# Redesigning an antibody Fv against a rhodanese domain

The target was a bacterial rhodanese domain-containing protein.

Target sequence (residues cited without a prefix): MEHISADELHNRVANLSSEDLILDVRSPSEFNEGHIEGAQNTPHEEVTSEVDGLKTYKTVYVHCKMGGRAKMAAEALEGAGLENIVCVSDGGMQRWTDMGWPMVK

Starting Fv (heavy chain H: and light chain L:, each numbered sequentially): VH: EVQLVESGGGLVQPGGSLRLSCAASGFTSDLSPMHWVRQAPGKGLEWVASILAYVGRTSYADSVKGRFTISADTSKNTAYLQMNSLRAEDTAVYYCAREALDYSDDDDDDGLYLYWGQGTLVTVSS VL: DIQMTQSPSSLSASVGDRVTITCRASQSIYNWLAWYQQKPGKAPKLLIYSSGRLASGVPSRFSGSRSGTDFTLTISSLQPEDFATYYCQQDLPVPPLTFGQGTKVEIK

The predicted pose of the binder on its target:
Amino acid sequence: MEHISADELHNRVANLSSEDLILDVRSPSEFNEGHIEGAQNTPHEEVTSEVDGLKTYKTVYVHCKMGGRAKMAAEALEGAGLENIVCVSDGGMQRWTDMGWPMVK
Amino acid sequence: EVQLVESGGGLVQPGGSLRLSCAASGFTSDLSPMHWVRQAPGKGLEWVASILAYVGRTSYADSVKGRFTISADTSKNTAYLQMNSLRAEDTAVYYCAREALDYSDDDDDDGLYLYWGQGTLVTVSS
Amino acid sequence: DIQMTQSPSSLSASVGDRVTITCRASQSIYNWLAWYQQKPGKAPKLLIYSSGRLASGVPSRFSGSRSGTDFTLTISSLQPEDFATYYCQQDLPVPPLTFGQGTKVEIK
Repeated sequence: MEHISADELHNRVANLSSEDLILDVRSPSEFNEGHIEGAQNTPHEEVTSEVDGLKTYKTVYVHCKMGGRAKMAAEALEGAGLENIVCVSDGGMQRWTDMGWPMVK
Repeated sequence: EVQLVESGGGLVQPGGSLRLSCAASGFTSDLSPMHWVRQAPGKGLEWVASILAYVGRTSYADSVKGRFTISADTSKNTAYLQMNSLRAEDTAVYYCAREALDYSDDDDDDGLYLYWGQGTLVTVSS
Repeated sequence: DIQMTQSPSSLSASVGDRVTITCRASQSIYNWLAWYQQKPGKAPKLLIYSSGRLASGVPSRFSGSRSGTDFTLTISSLQPEDFATYYCQQDLPVPPLTFGQGTKVEIK
């Protein structure tokens, strides 16, 4: 499974297509306070309910606030047989906010 | 808050069998794998086996493949290590371990670390 | 598999000395490295996780740092209770779990 930083995710965002998904595994409350445009929210403890839907994407980028929840969620998804996961395991929305990168509500 | 309690260690003859248990409590998610890690007397730490219980995915070190079986009972939050065809070199303290999130009141994603139990001694000797 | 190369294998130092132990990963593991202390007859005790985060109840004389694939555990002023063996461990979410071979710290 590929691991990237929040900074690398930011570098890739402009080149993502509708075949790619940004999966935000934070709480709905955190997501509603600000998230990456186009991201889907599924709290980390619920990600296994989404396995069949996630298989349809070319690449699923799993991120959270600082990398811990994303790592746990990505492990669970890979364990369930997904082969298209990129884990944002070094930073996340905290880094995004600190850098002032674009967010939506 | 989190606890891992190993049990089932003891003295067994070569060729014998033993079943270890690891009871978990206080973990926020069932998604993280359970691990067995052993330490022979005077030696370093050696990974033995892992299970991702919600899908039953298992992994084994080459040294134990075909002899050891890891399993889980999710209703009891317990992992098991069935050890068959035991050899003298299997003598070790066996630890169970599991990933835990480091929560604070203000931060749901402060860190991820491996939590360890206290260990159970397995001695394989004539 | 990720190989963890830990050095030195042993060292002797005096109370009050600054001690450093290094661990090198065979490939990038980002910040996903833990340090453990183990005393004879005891389970490993977590000191540092995520390469630099101090575990609860661990004295502040312990610190961890990262430069690329090189990781360092530092004890700023060695105490008598710090006699132990120290292990690094990569904690990316892929079995097998991999450990450094250990560093035995002996106090003169």

Every structure, gain, loss and neutral effect described here is a computational estimate, not a measurement.

## H:L101Q/L:R53Y

H:L101 in CDR-H3 lay against H44, G68, R69 and M72, while L:R53 in CDR-L2 grazed M66. The predicted effect of swapping them for glutamine and tyrosine was strongly negative, and the starting Fv remained the incumbent, or best design so far. The mutant could not be placed reliably, perhaps because polar glutamine suited leucine's niche poorly.

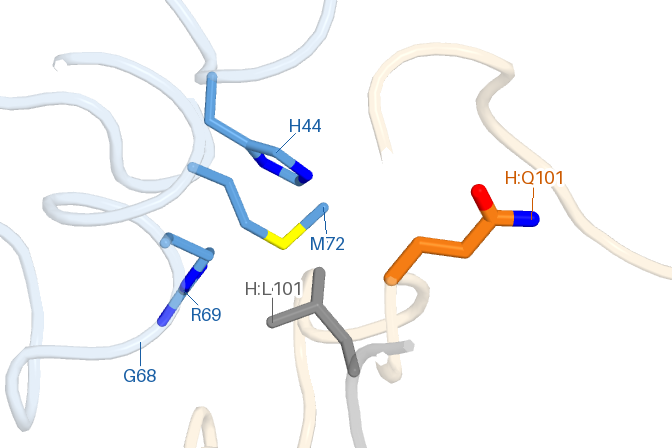
H:L101Q beside H44, G68, R69 and M72, with the old side chain gray, the new one orange and target residues blue. Each close-up shows one of several predicted models, with close polar atoms joined by dashes; the discussion ignores those that don't recur across predictions.

## H:Y54F/H:L101D

H:Y54 in CDR-H2 touched T48, A76 and A80 and hydrogen-bonded to the A76 backbone. Paired with aspartate at H:L101, its swap to phenylalanine came out far behind in the prediction. No dependable pose emerged. Either losing the hydroxyl or putting a charge against M72 could have been responsible.

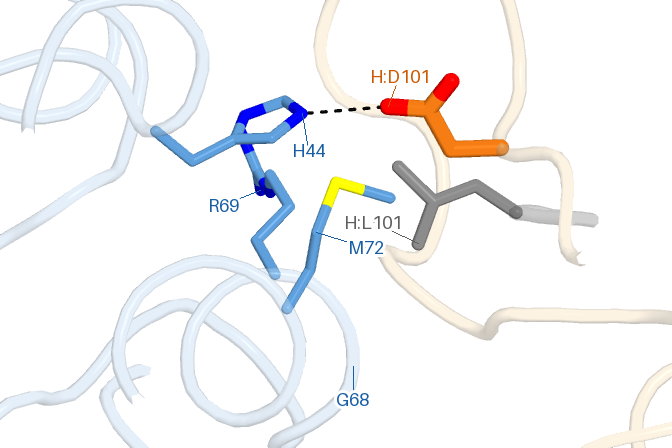
H:L101D with H44, G68, R69 and M72.

## H:S32V/L:L92I

H:S32 in CDR-H1 brushed M72, and L:L92 in CDR-L3 rested on the target's histidine H3. Valine and isoleucine here were predicted to weaken binding. Both branch near the backbone and may have fitted awkwardly, but the pose was too uncertain to tell.

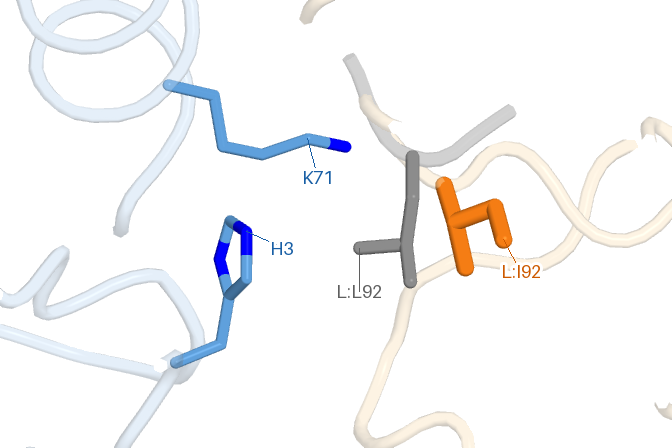
L:L92I with target residues H3 and K71.

## H:L31D/H:D108K

H:L31 in CDR-H1 sat against E45 and A76, whereas H:D108 in CDR-H3 had no stable partner. This mutant came out behind in the prediction. H:K108 met K65 and hydrogen-bonded to it through its own backbone, but H:D31 lost leucine's contacts, plausibly repelled by E45.

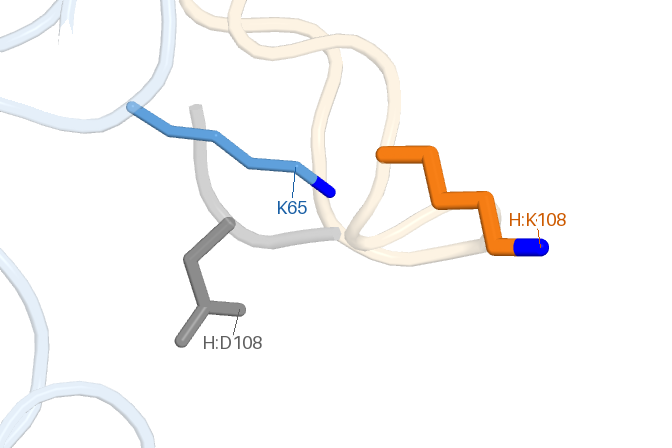
H:D108K near K65, with the old binder superimposed on the new pose.

## H:Y54R/H:V55L

These CDR-H2 neighbors together covered T48, A76, G79 and A80. Arginine and leucine in their place were predicted to weaken binding greatly. No trustworthy pose resulted; a helical surface of such small, uncharged residues probably offered little to a long, charged side chain.

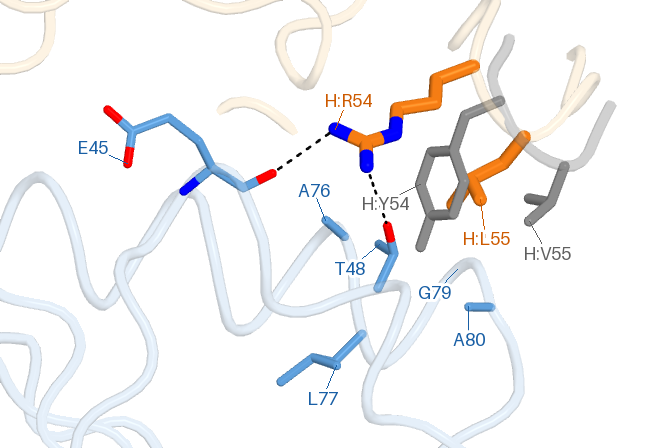
H:Y54R/H:V55L facing T48, A76, G79 and A80.

## H:D109E/H:L112F

In CDR-H3, H:D109 contacted M66 and H:L112 contacted K71. Enlarging both left predicted binding about the same, so neither swap was kept. Both contacts survived and H:F112 also reached M72, suggesting room for a larger hydrophobic group without a clear reward.

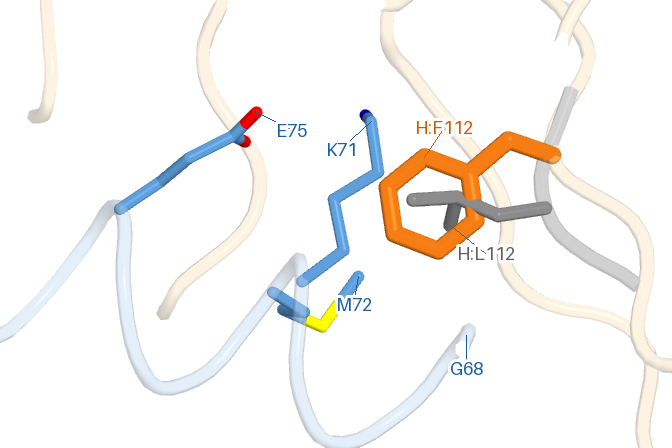
H:L112F among G68, K71, M72 and E75.

## H:Y103V/L:V94F

H:Y103 in CDR-H3 only skimmed H44, as L:V94 in CDR-L3 did E75. The mutant came out far ahead in the prediction and became the incumbent. H:V103 had no lasting contact, and L:F94 still just grazed E75. Elsewhere, H:L31 gained M72 and H:L112 gained G68, while H:L101 lost both. The loops may have resettled, but the contacts did not explain so large a change.

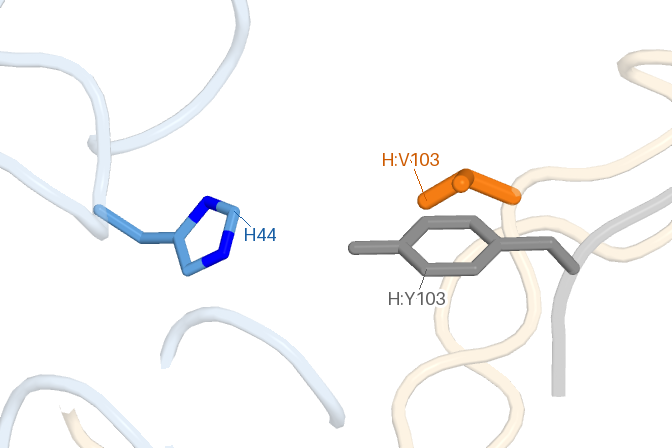
H:Y103V beside H44.

## H:E99D/H:L112M

In the incumbent's CDR-H3, H:E99 sat near the like-charged E75, and H:L112 lay on G68 and K71. The predicted effect of these swaps was neutral. H:D99 remained near E75, so any repulsion presumably persisted, and H:M112 held only K71. H:L101 regained G68 and M72, but H:D110 lost hydrogen bonds to the K65 and M66 backbones.

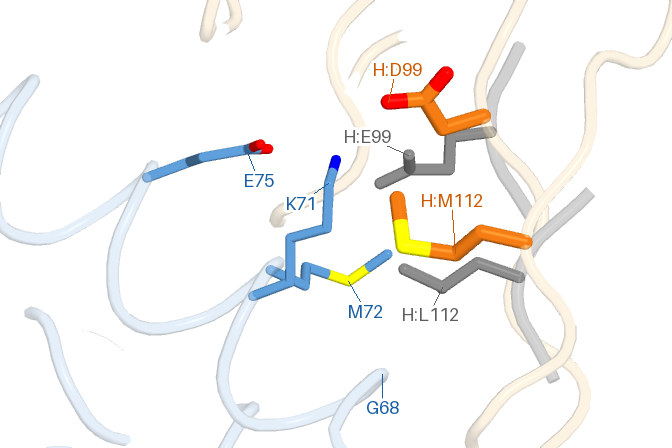
H:E99D/H:L112M with G68, K71, M72 and E75.

## H:G111Y/L:P93S

Neither H:G111 in CDR-H3 nor L:P93 in CDR-L3 consistently touched the target in the incumbent. Tyrosine and serine were predicted to strengthen binding, and both were carried forward. H:Y111 settled against M66, L:S93 brushed target H3, and L:F94 now rested on E75, although L:D91 lost a salt bridge to K71. Aromatic rings pair well with methionine, which may have helped, as might freeing CDR-L3 from a proline.

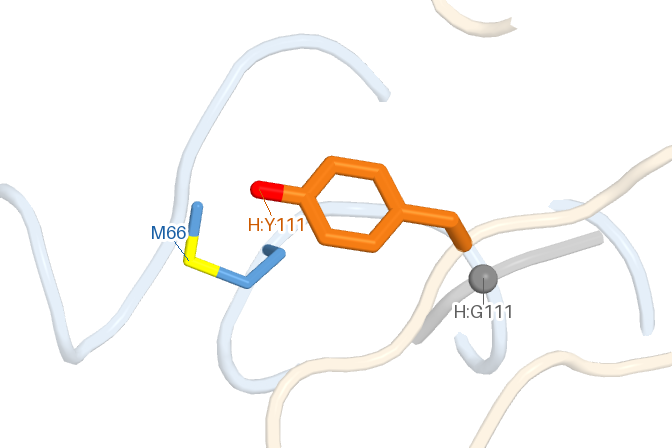
H:G111Y beside M66.

## H:S32G/H:D107N

H:S32 lightly touched M72, and the backbone of H:D107 in CDR-H3 hydrogen-bonded to K65. The mutant came out level in the prediction and was not retained. Both interactions persisted, probably because neither depended much on the side chain.

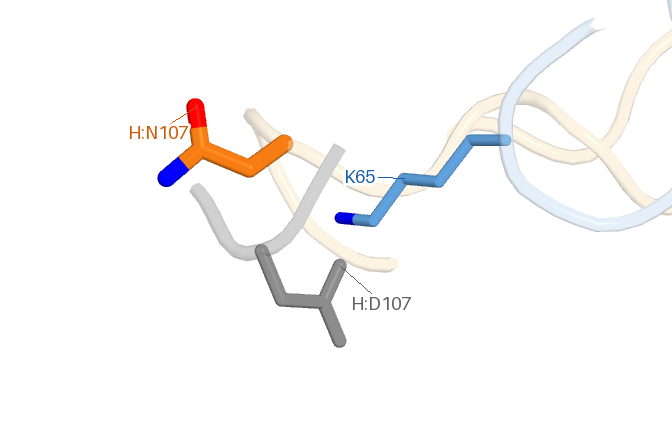
H:D107N next to K65.

## H:S32R/L:Y30K

L:Y30 in CDR-L1 lay across target H3, I4 and D90 and hydrogen-bonded to the H3 backbone, while H:S32 grazed M72. With both made basic, the predicted effect was strongly negative. H:R32 pressed on M72, and L:K30 kept D90 and formed a salt bridge with E8, but gave up H3 and I4. The ion pair apparently could not replace the ring, though arginine may also have crowded its neighbors, since H:S29 and H:L112 lost M72.

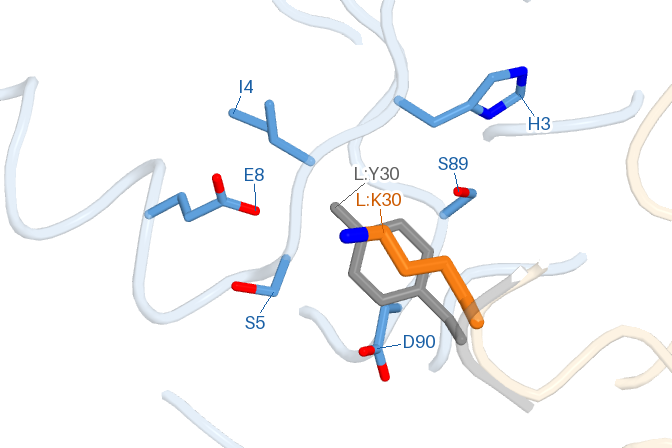
L:Y30K with target H3, I4, E8 and D90.

## H:D108Y/H:D109Q

H:D108 now touched K65 and lay near the acidic E30, while H:D109 had no steady partner. Removing both charges made little difference to predicted binding. H:Y108 scarcely reached K65 and H:Q109 stayed free, suggesting that neither acid was essential.

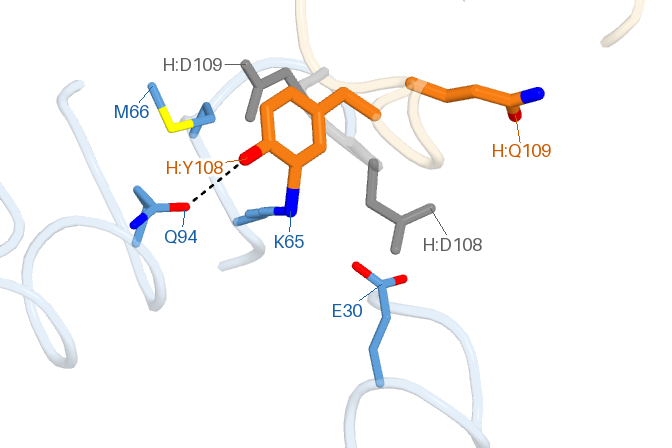
H:D108Y/H:D109Q near E30, K65, M66 and Q94.

## H:L112I/H:L114F

H:L112 nestled against G68, K71 and M72, whereas H:L114, further along CDR-H3, made no stable target contact. The predicted effect was positive, making this mutant the incumbent. H:I112 kept the same partners and H:F114 acquired none, but H:L31 and H:L101 both gained H44. The benefit may have come indirectly, through the way the loop was supported.

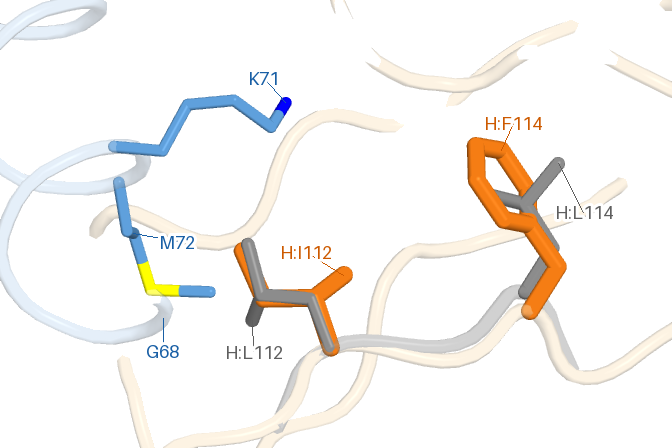
H:L112I/H:L114F with G68, K71 and M72.

## H:R57D/L:Y30W

H:R57 in CDR-H2 touched G79 and hydrogen-bonded to its backbone, and L:Y30 still held target H3, I4 and D90. The swaps were predicted neither to strengthen nor to weaken binding appreciably. Both positions lost their hydrogen bonds, but H:D57 stayed on G79 and L:W30 added S5 and S89. Broader aromatic packing may have offset the losses.

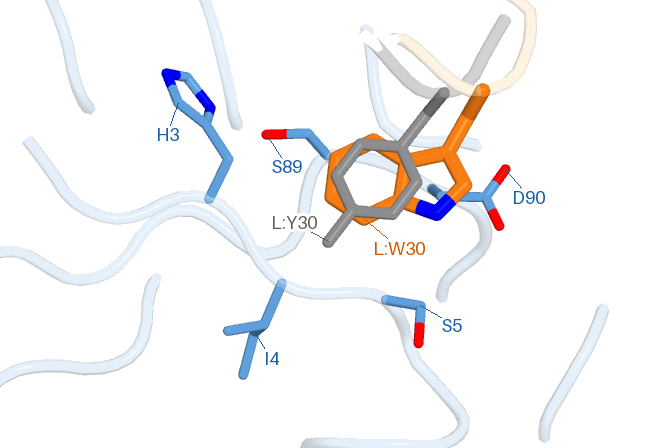
L:Y30W with target H3, I4, S5, S89 and D90.

## H:D108W/L:W32K

H:D108 just reached K65, while L:W32 in CDR-L1 spanned G67, G68, K71 and S89 and hydrogen-bonded to the S89 backbone. In the prediction, this mutant fell behind the incumbent. H:W108 met R69 and bonded to K65 through its own backbone. L:K32 retained only S89, hydrogen bond included, so losing the broad ring over the glycines was the likelier cost.

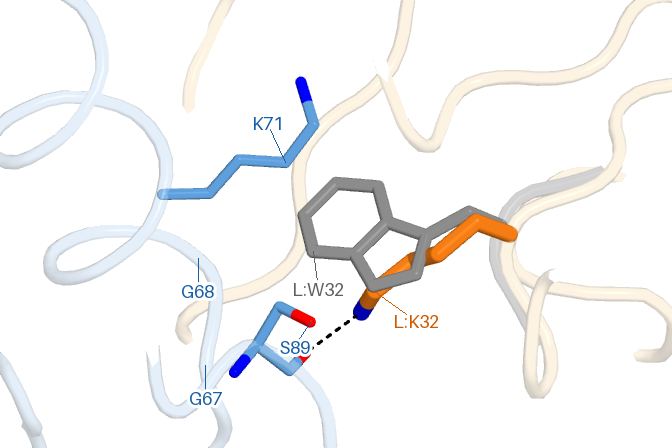
L:W32K facing G67, G68, K71 and S89.

## H:R57N/H:D106W

H:R57 bonded to the G79 backbone, and H:D106 in CDR-H3 skimmed K65. Asparagine and tryptophan had an essentially neutral predicted effect. H:N57 touched G79 without the bond, and H:W106 found no stable partner. H:D109 gained a salt bridge to K65 as H:D110 let go of it, possibly an even trade.

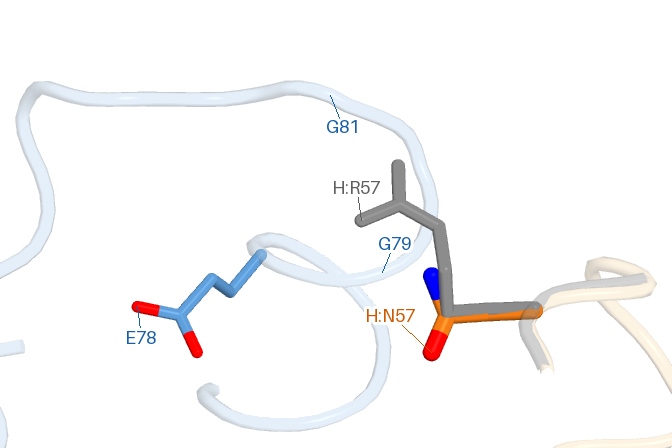
H:R57N near E78, G79 and G81.

## H:S29R/L:Y30D

H:S29 in CDR-H1 brushed H44 and M72, and L:Y30 covered target H3, I4 and D90. This pair of swaps was predicted to weaken binding. H:R29 made no lasting contact, and H:L31 lost H44. L:D30 touched only the like-charged D90, so repulsion probably compounded the loss of the ring.

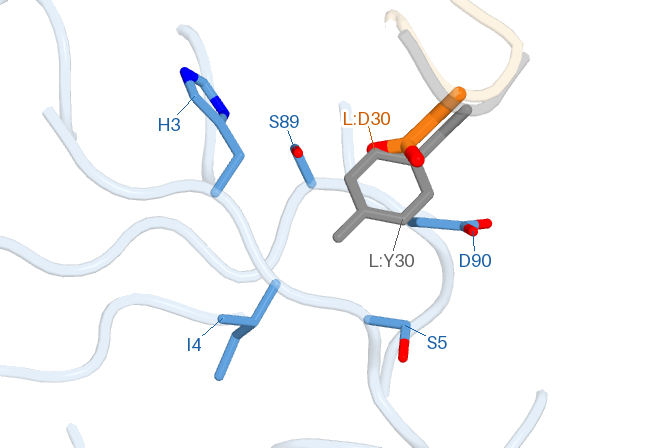
L:Y30D with target H3, I4, S5, S89 and D90.

## The final design and the target's preferences

The best design carried H:Y103V/H:G111Y/H:L112I/H:L114F/L:P93S/L:V94F and came out far ahead of the start in the prediction, with a confidently modelled interface.

Final Fv: VH: EVQLVESGGGLVQPGGSLRLSCAASGFTSDLSPMHWVRQAPGKGLEWVASILAYVGRTSYADSVKGRFTISADTSKNTAYLQMNSLRAEDTAVYYCAREALDVSDDDDDDYIYFYWGQGTLVTVSS VL: DIQMTQSPSSLSASVGDRVTITCRASQSIYNWLAWYQQKPGKAPKLLIYSSGRLASGVPSRFSGSRSGTDFTLTISSLQPEDFATYYCQQDLSFPPLTFGQGTKVEIK

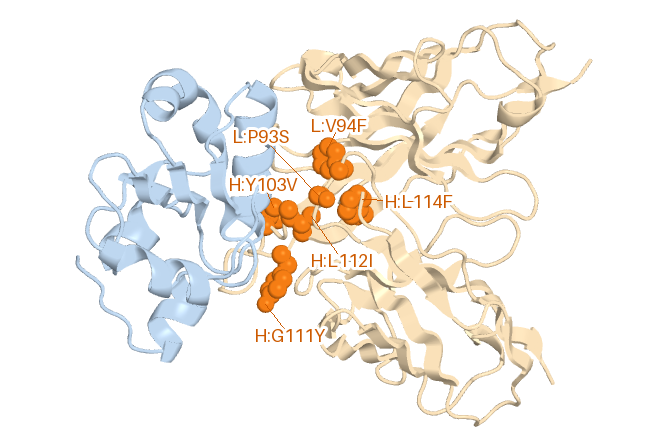
The final complex, with the target pale blue, the binder pale orange and side chains that differ from the start as orange spheres.

Because all swaps came in pairs, preferences at single positions are inferences. The predictions favored hydrophobic side chains at H:L31, H:L101 and H:I112 around M72, with H:Y54 and H:V55 on the adjoining surface at T48, G79 and A80. On the light chain they favored aromatic rings: L:W32 over G67 and G68, and L:Y30, or a tryptophan there, against H3 and I4. In the final model, H:D110 supplied a polar anchor, forming a salt bridge with R69 and hydrogen bonds to the nearby target backbone, while H:Y111 covered M66.

The predicted gains all came from CDR-H3 and CDR-L3, mostly at positions that had made little contact, and favored keeping H:V103 with L:F94, H:Y111 with L:S93, and H:I112 with H:F114. H:R57 and the acidic stretch from H:D106 to H:D109 tolerated several swaps without benefit. Above all, the predictions favored avoiding charge in place of H:L31, H:Y54, H:L101, L:Y30 or L:W32, even where the mutant gained a salt bridge.